The target is a DUF2190 family protein from Planctomycetota, possibly a single domain of it.

Target sequence: MQAQFVHDGKAVDFTPTVDVAVGSIVIQGDLVGITKRDIKAGSLGSIAVEGVFDIPKDPALAVEFEAGTKVYVDEDGAVVADDVGTTYLGKVVNDAAATDSFVRVRLSQ

The starting design is a 72-residue minibinder: GYIVEEMVPALEGWTLFKMFDLNTEEYFYVSAKYENGVLKLIFYRPGYSKMKVSPETEREVRRIVEEALRNQ

Computed backbone of the complex, before any changes:
Amino acid sequence: MQAQFVHDGKAVDFTPTVDVAVGSIVIQGDLVGITKRDIKAGSLGSIAVEGVFDIPKDPALAVEFEAGTKVYVDEDGAVVADDVGTTYLGKVVNDAAATDSFVRVRLSQ
Amino acid sequence: GYIVEEMVPALEGWTLFKMFDLNTEEYFYVSAKYENGVLKLIFYRPGYSKMKVSPETEREVRRIVEEALRNQ
């Protein structure tokens, strides 16, 4: 049995069951990706599985993120440092202050 | 009971409370914001993931948080 090349794997196919807006975090088991355009329910689209993204921080938290640390996404799509009940998202690229609205994350699996 | 160890402003009108549970001797966090006169609360574990609490805990913490916000 031999593996065959399909593509470079920078994005993977995704067909949502509901409308999905651009910039949405999509979780498929342990695979996490982010949409780069709006996708209609039932239509074939894709999710980026690599790349650097600015992701909104939970405005209810005065939380800091340190560059180089692992972050996860919870059921609500919020970026957190806790790996309990969450999915690995990637690593923080730049320090994010408590007052910053976004955290810059490099997606990894 | 619970005591407030720390209060810090967050974004979009939220206030983050570091709470200490006197019975379990553990910390947790609560974010609070008034929206349309109603106090909304979100509970977090020490690692900042969201957690569920009993109705009794929510009522007691709400009372404490309301008092703390009045005294700002």

The site consists mostly of loops. The binder's strands meet target residues D58 to V63, a largely hydrophobic stretch with backbone groups available for hydrogen bonding, while a binder loop reaches target D82. All structures here are computed, so every effect on binding is a prediction rather than a measurement.

Problem: The first trial is V4->I/L11->K, in the binder's first strand. V4 has no consistent target contact, while L11 lies against target P59 and pairs with its backbone. What happens?

Solution: The variant scores above the start and becomes the current lead. K11 keeps both P59 contacts and hydrogen-bonds to the backbone of target T99, while I4 stays off the interface. Binder R45 now meets target V84, and the binder's G47 and S49 backbones gain bonds to target D82. Lysine's long stem and polar tip plausibly help, though neither swap is tested alone.

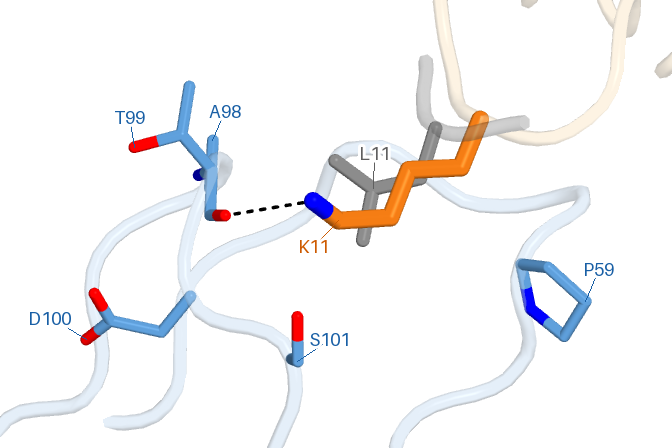
L11->K near target P59, T99 and S101, with the old side chain gray, the new one orange and target residues blue. Here and below, any dashes link polar atoms that lie close in one sampled model; only those that persist from model to model count as bonds in the text.

Problem: In the binder's loop, G47 pairs with the backbone of target A81 and D82, and S49 hydrogen-bonds to D82. What does G47->T/S49->M do?

Solution: It ranks far worse than the current lead, with no reliable placement on the target. Threonine may crowd the backbone pairing, and methionine lacks serine's hydroxyl; either could be responsible.

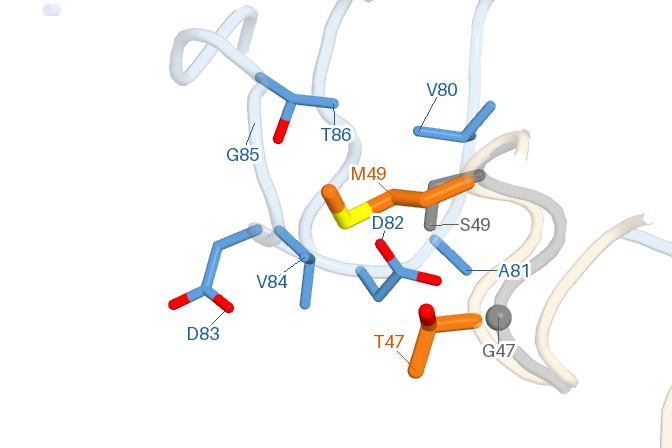
G47->T/S49->M overlaid on the earlier pose, near target A81, D82 and V84.

Problem: L16, in the binder's second strand, rests against target A62. How does L16->S fare?

Solution: It ranks better and is carried forward. S16 touches target L61 and A62 and hydrogen-bonds to the A62 backbone. Binder V8 now reaches A62 too, and binder Y29 meets target L61 and V63. The smaller side chain probably lets the target loop settle closer while giving its backbone a partner.

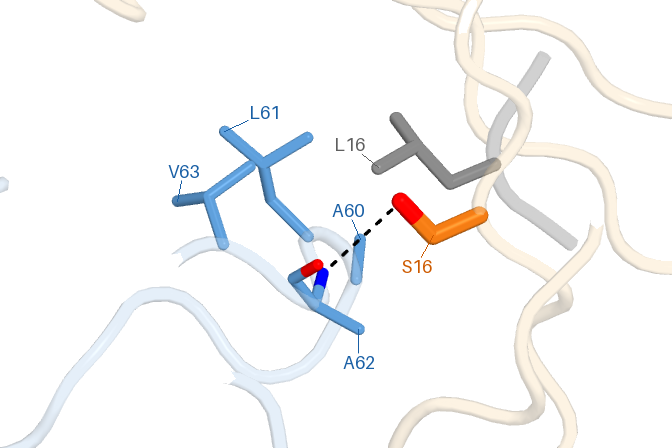
L16->S beside target A60 through V63.

Problem: Y29, in the binder's third strand, now covers target L61 and V63. What follows from Y29->E?

Solution: Binding is far less likely, by the model, and no convincing complex forms. Replacing an aromatic ring with a charge probably suits these hydrophobic partners poorly.

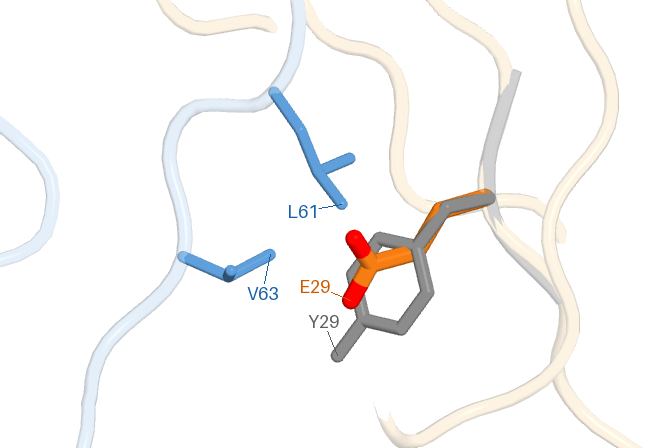
Y29->E overlaid on the earlier pose, beside target L61 and V63.

Problem: Y44, in the binder's fourth strand, hydrogen-bonds to target D58 and touches target L61. What about Y44->F?

Solution: This trial scores far below the current lead and has no dependable pose. Only the hydroxyl is removed, which suggests that its bond to the D58 carboxylate is an anchor.

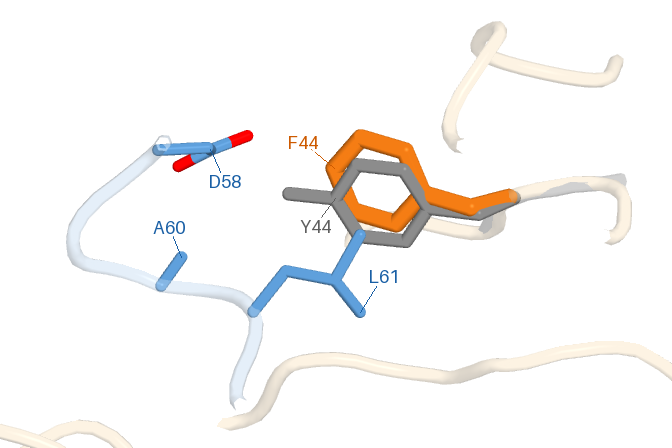
Y44->F overlaid on the earlier pose, with target D58, A60 and L61.

Problem: Binder K11 contacts target P59 and bonds to the backbone of target T99. How does K11->M compare?

Solution: A weaker binder is expected. Methionine keeps the P59 contacts and touches target S101, but loses the T99 bond. The extra packing apparently does not replace lysine's amino group.

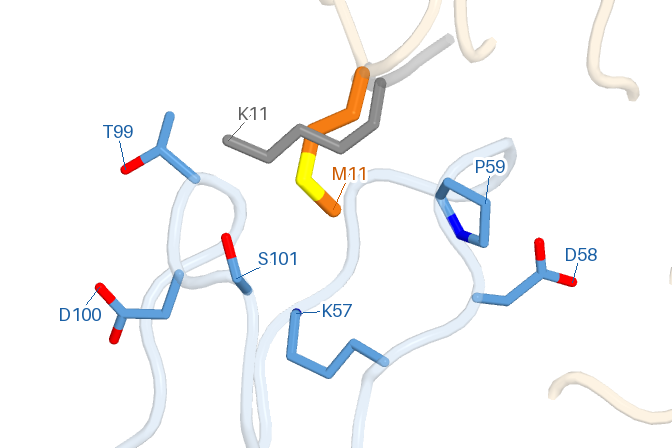
K11->M among target P59, T99 and S101.

Problem: Binder P9, in the first strand, grazes target A62, and binder G47 pairs with target A81 and D82. Where does P9->V/G47->I land?

Solution: It ranks far worse, leaving the binder's position uncertain. A branched side chain may obstruct the close approach that glycine allows, although losing proline could also matter.

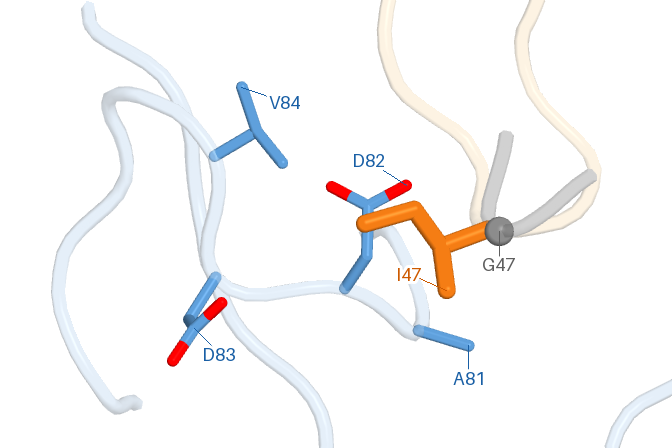
G47->I overlaid on the earlier pose, near target A81 through V84.

Problem: Binder K11 holds target P59 and T99, while binder S16 holds target L61 and A62. What comes of K11->L/S16->Q?

Solution: The variant is expected to be a much weaker binder. Its pose shifts, neither new residue keeps a consistent contact, and binder V8 and Y29 lose their packing. Leucine reaches P59 in the starting design, so suspicion falls on glutamine or the combination.

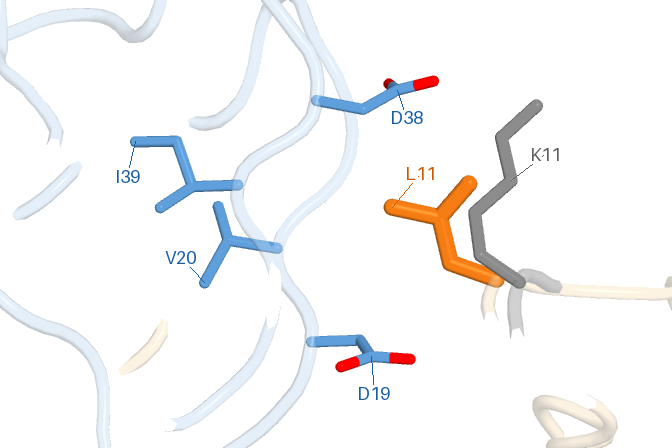
K11->L with the old binder overlaid on the new pose, near target D19, V20, D38 and I39.

Problem: F20, E25 and Y27, in the binder's second and third strands, make no lasting target contact. What does F20->Y/E25->G/Y27->F bring?

Solution: By the model, this design is more likely to bind, and it becomes the current lead. The new residues also stay off the target, so contacts do not explain the gain, and no single swap can be credited.

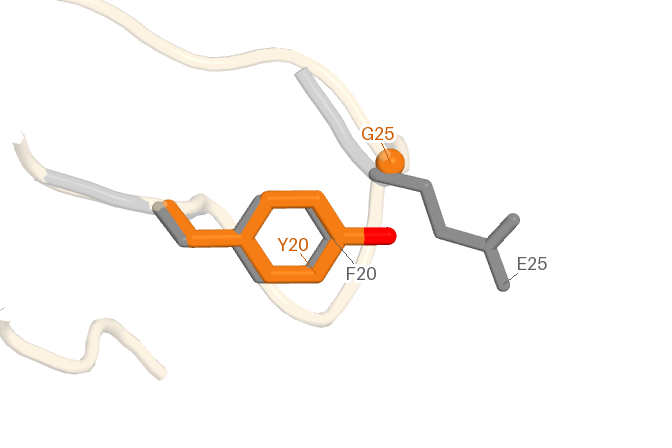
F20->Y/E25->G, with no target residue close enough to draw.

Problem: Binder G47 bonds through its backbone to target A81 and D82. What happens with G47->N alone?

Solution: It scores far below the current lead. N47 still pairs with A81 and both touches and bonds to D82, but the backbone pairing with D82 is gone. Binder S49 also loses a bond to D82, and binder S16 leaves target L61. The loop seems to depend on glycine's small size or backbone freedom.

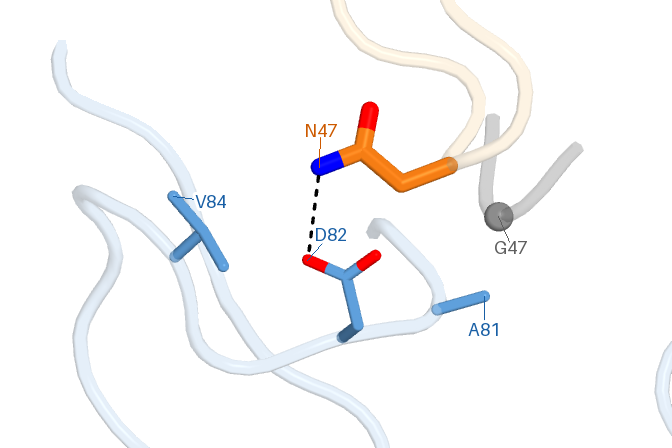
G47->N beside target A81, D82 and V84.

Problem: Binder S16 and Y29 together cover target L61 to V63. The binder's loop residue Y48 nestles among target L61, V63, F65, V80 and A81, bonding to the backbone of target E64. How does S16->A/Y29->L/Y48->I do?

Solution: It ranks far worse, and no trustworthy pose emerges. Two rings and two hydrogen-bonding contacts are removed together, so any of these losses may contribute.

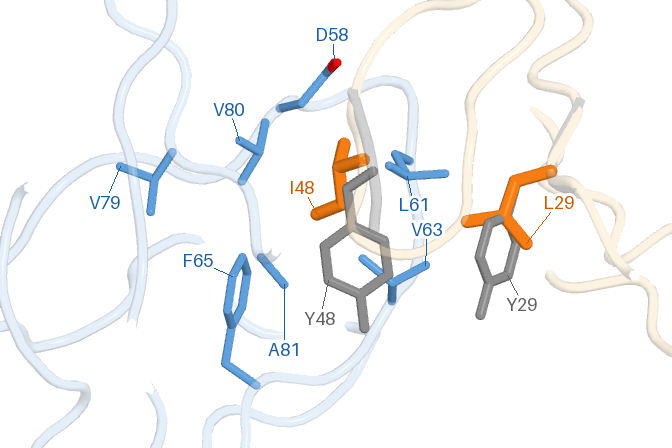
Y29->L/Y48->I overlaid on the earlier pose, near target L61, V63, F65 and V80.

Problem: S31, in the binder's third strand, touches target A60 and bonds to its backbone, while binder Y48 fills the hydrophobic patch just described. What about S31->T/Y48->Q?

Solution: The model finds binding much less likely and cannot place the binder reliably. Threonine retains a hydroxyl, so losing the Y48 ring is the likelier cause, though this trial cannot separate them.

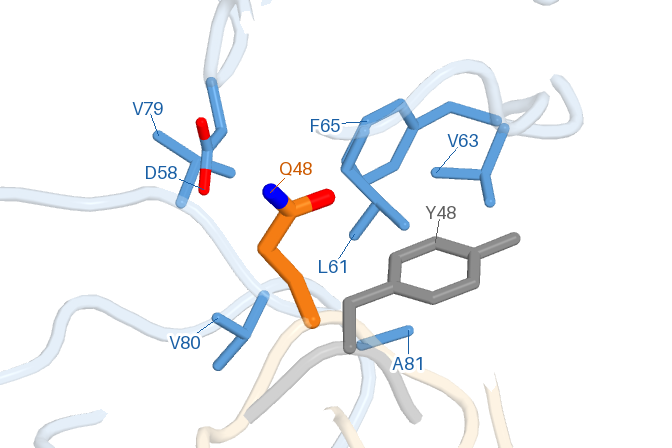
Y48->Q overlaid on the earlier pose, among target L61, V63, F65 and V80.

Problem: R45, in the binder's loop, leans on target V84. What is the effect of R45->E?

Solution: The swap scores far below the current lead, without a settled pose. Glutamate offers a shorter stem for packing and may be repelled by nearby target D82.

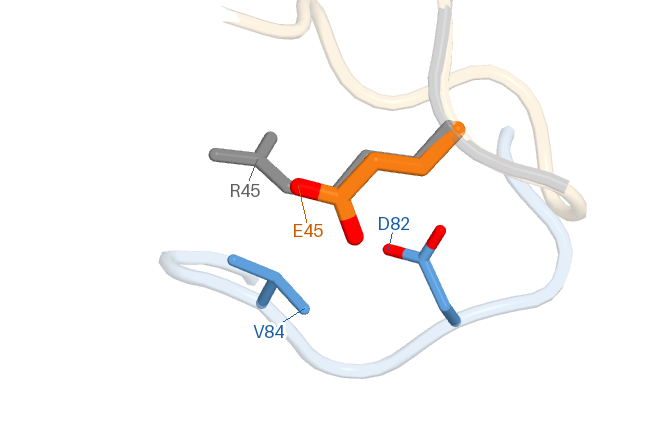
R45->E overlaid on the earlier pose, with target D82 and V84.

Problem: Binder P9 brushes target A62 and T99, and binder S49 bonds to target D82 through both backbone and side chain. How does P9->R/S49->A turn out?

Solution: It ranks worse. R9 only grazes A62, A49 touches D82 without either bond, and binder S16 loses its contacts. Binder R45 gains a salt bridge to D82 and binder K11 packs against T99, but these apparently cannot offset the lost hydrogen bonds.

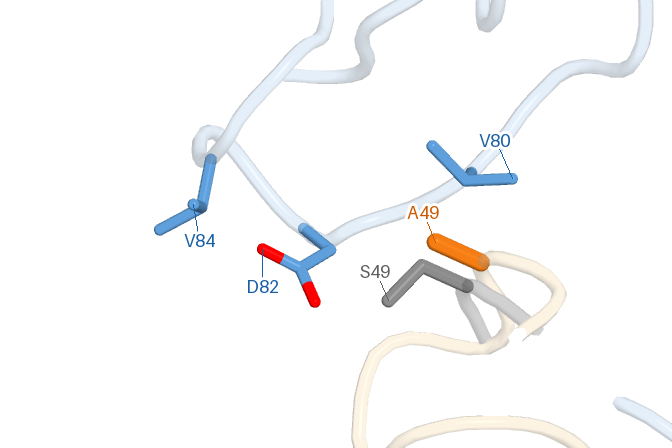
S49->A near target V80, D82 and V84.

Problem: A10, in the binder's first strand, sits against target A60. What does A10->T change?

Solution: This variant is expected to bind more weakly than the current lead. T10 bonds to the backbone of target P59 and A60 and touches A60 and A62. Binder K11 gains a bond to target S101, while binder Y29 loses target V63. The contacts do not readily explain the decline, though the added bulk may disturb neighboring packing.

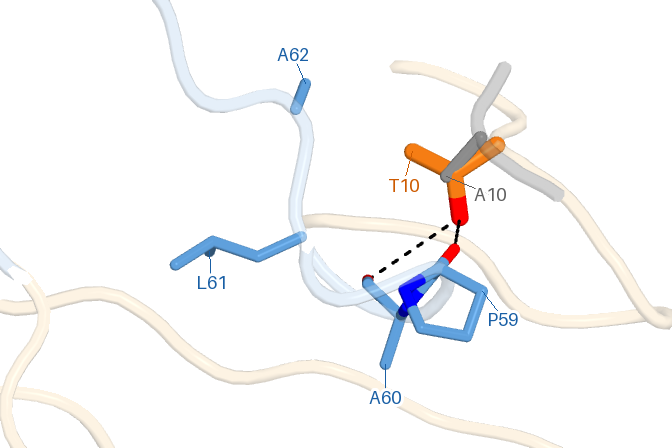
A10->T beside target P59 through A62.

Problem: Binder S16 touches target L61 and A62 and bonds to the latter's backbone. Where does S16->G rank?

Solution: It ranks far worse. G16 scarcely reaches A62, binder Y29 loses L61, binder K11 loses its bond to target T99, and binder A10 slides from target A60 to A62. Serine's advantage over leucine therefore seems to involve its hydroxyl as well as its size.

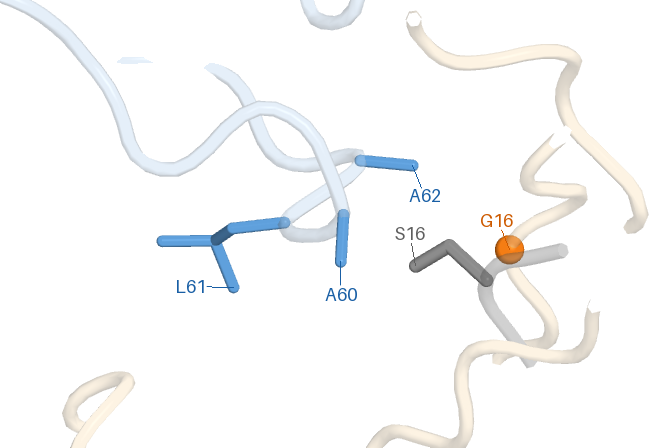
S16->G beside target A60, L61 and A62.

Problem: In the binder's loop, S49 bonds to target D82, and K50 lightly contacts target D58. What results from S49->R/K50->N?

Solution: A far weaker binder is predicted, with no well-defined complex. Although arginine complements aspartate in charge, it may be too long to reproduce serine's bonds, and losing K50 may contribute.

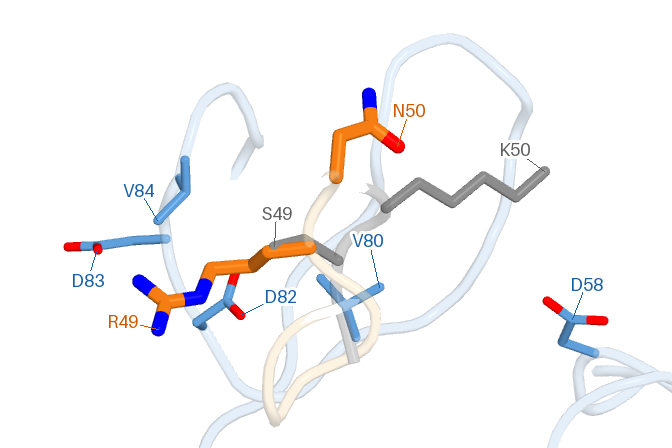
S49->R/K50->N overlaid on the earlier pose, near target D58, V80 and D82.

The best design overall carries V4->I/L11->K/L16->S/F20->Y/E25->G/Y27->F. It ranks far better than the start, and its interface is predicted with confidence.

Final sequence: GYIIEEMVPAKEGWTSFKMYDLNTGEFFYVSAKYENGVLKLIFYRPGYSKMKVSPETEREVRRIVEEALRNQ

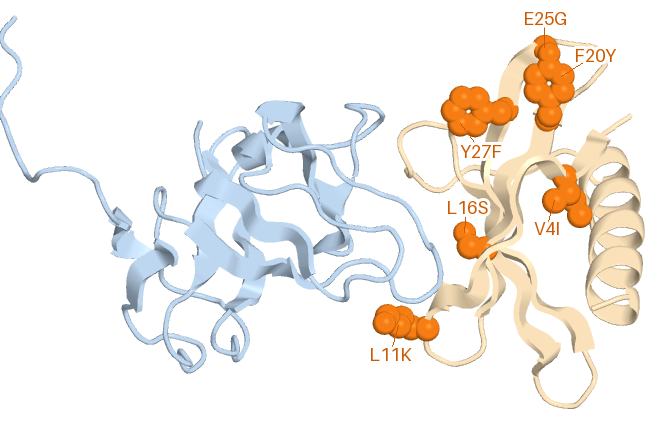
The whole final complex, with the target pale blue, the binder pale orange and side chains that differ from the start as orange spheres.

What does this target want from a binder? The predictions favor hydrogen bonds to its loop backbones, surrounded by aromatic packing. On the binder's strands, that means lysine at 11 for target P59 and T99, serine at 16 for target A62, and a small alanine at 10 against target A60, where binder S31 also bonds. Binder Y29 covers target L61 and V63, and binder Y44 supplies a hydroxyl for target D58.

In the binder's loop, the predictions favor arginine at 45 beside target V84 and glycine at 47 for backbone pairing. Tyrosine at 48 fills the hydrophobic patch and serine at 49 bonds to target D82, though these two, like S31, are changed only alongside other swaps. The changes to avoid are acidic residues at binder positions 29 and 45, a side chain at 47, and loss of the hydroxyls at 16 and 44.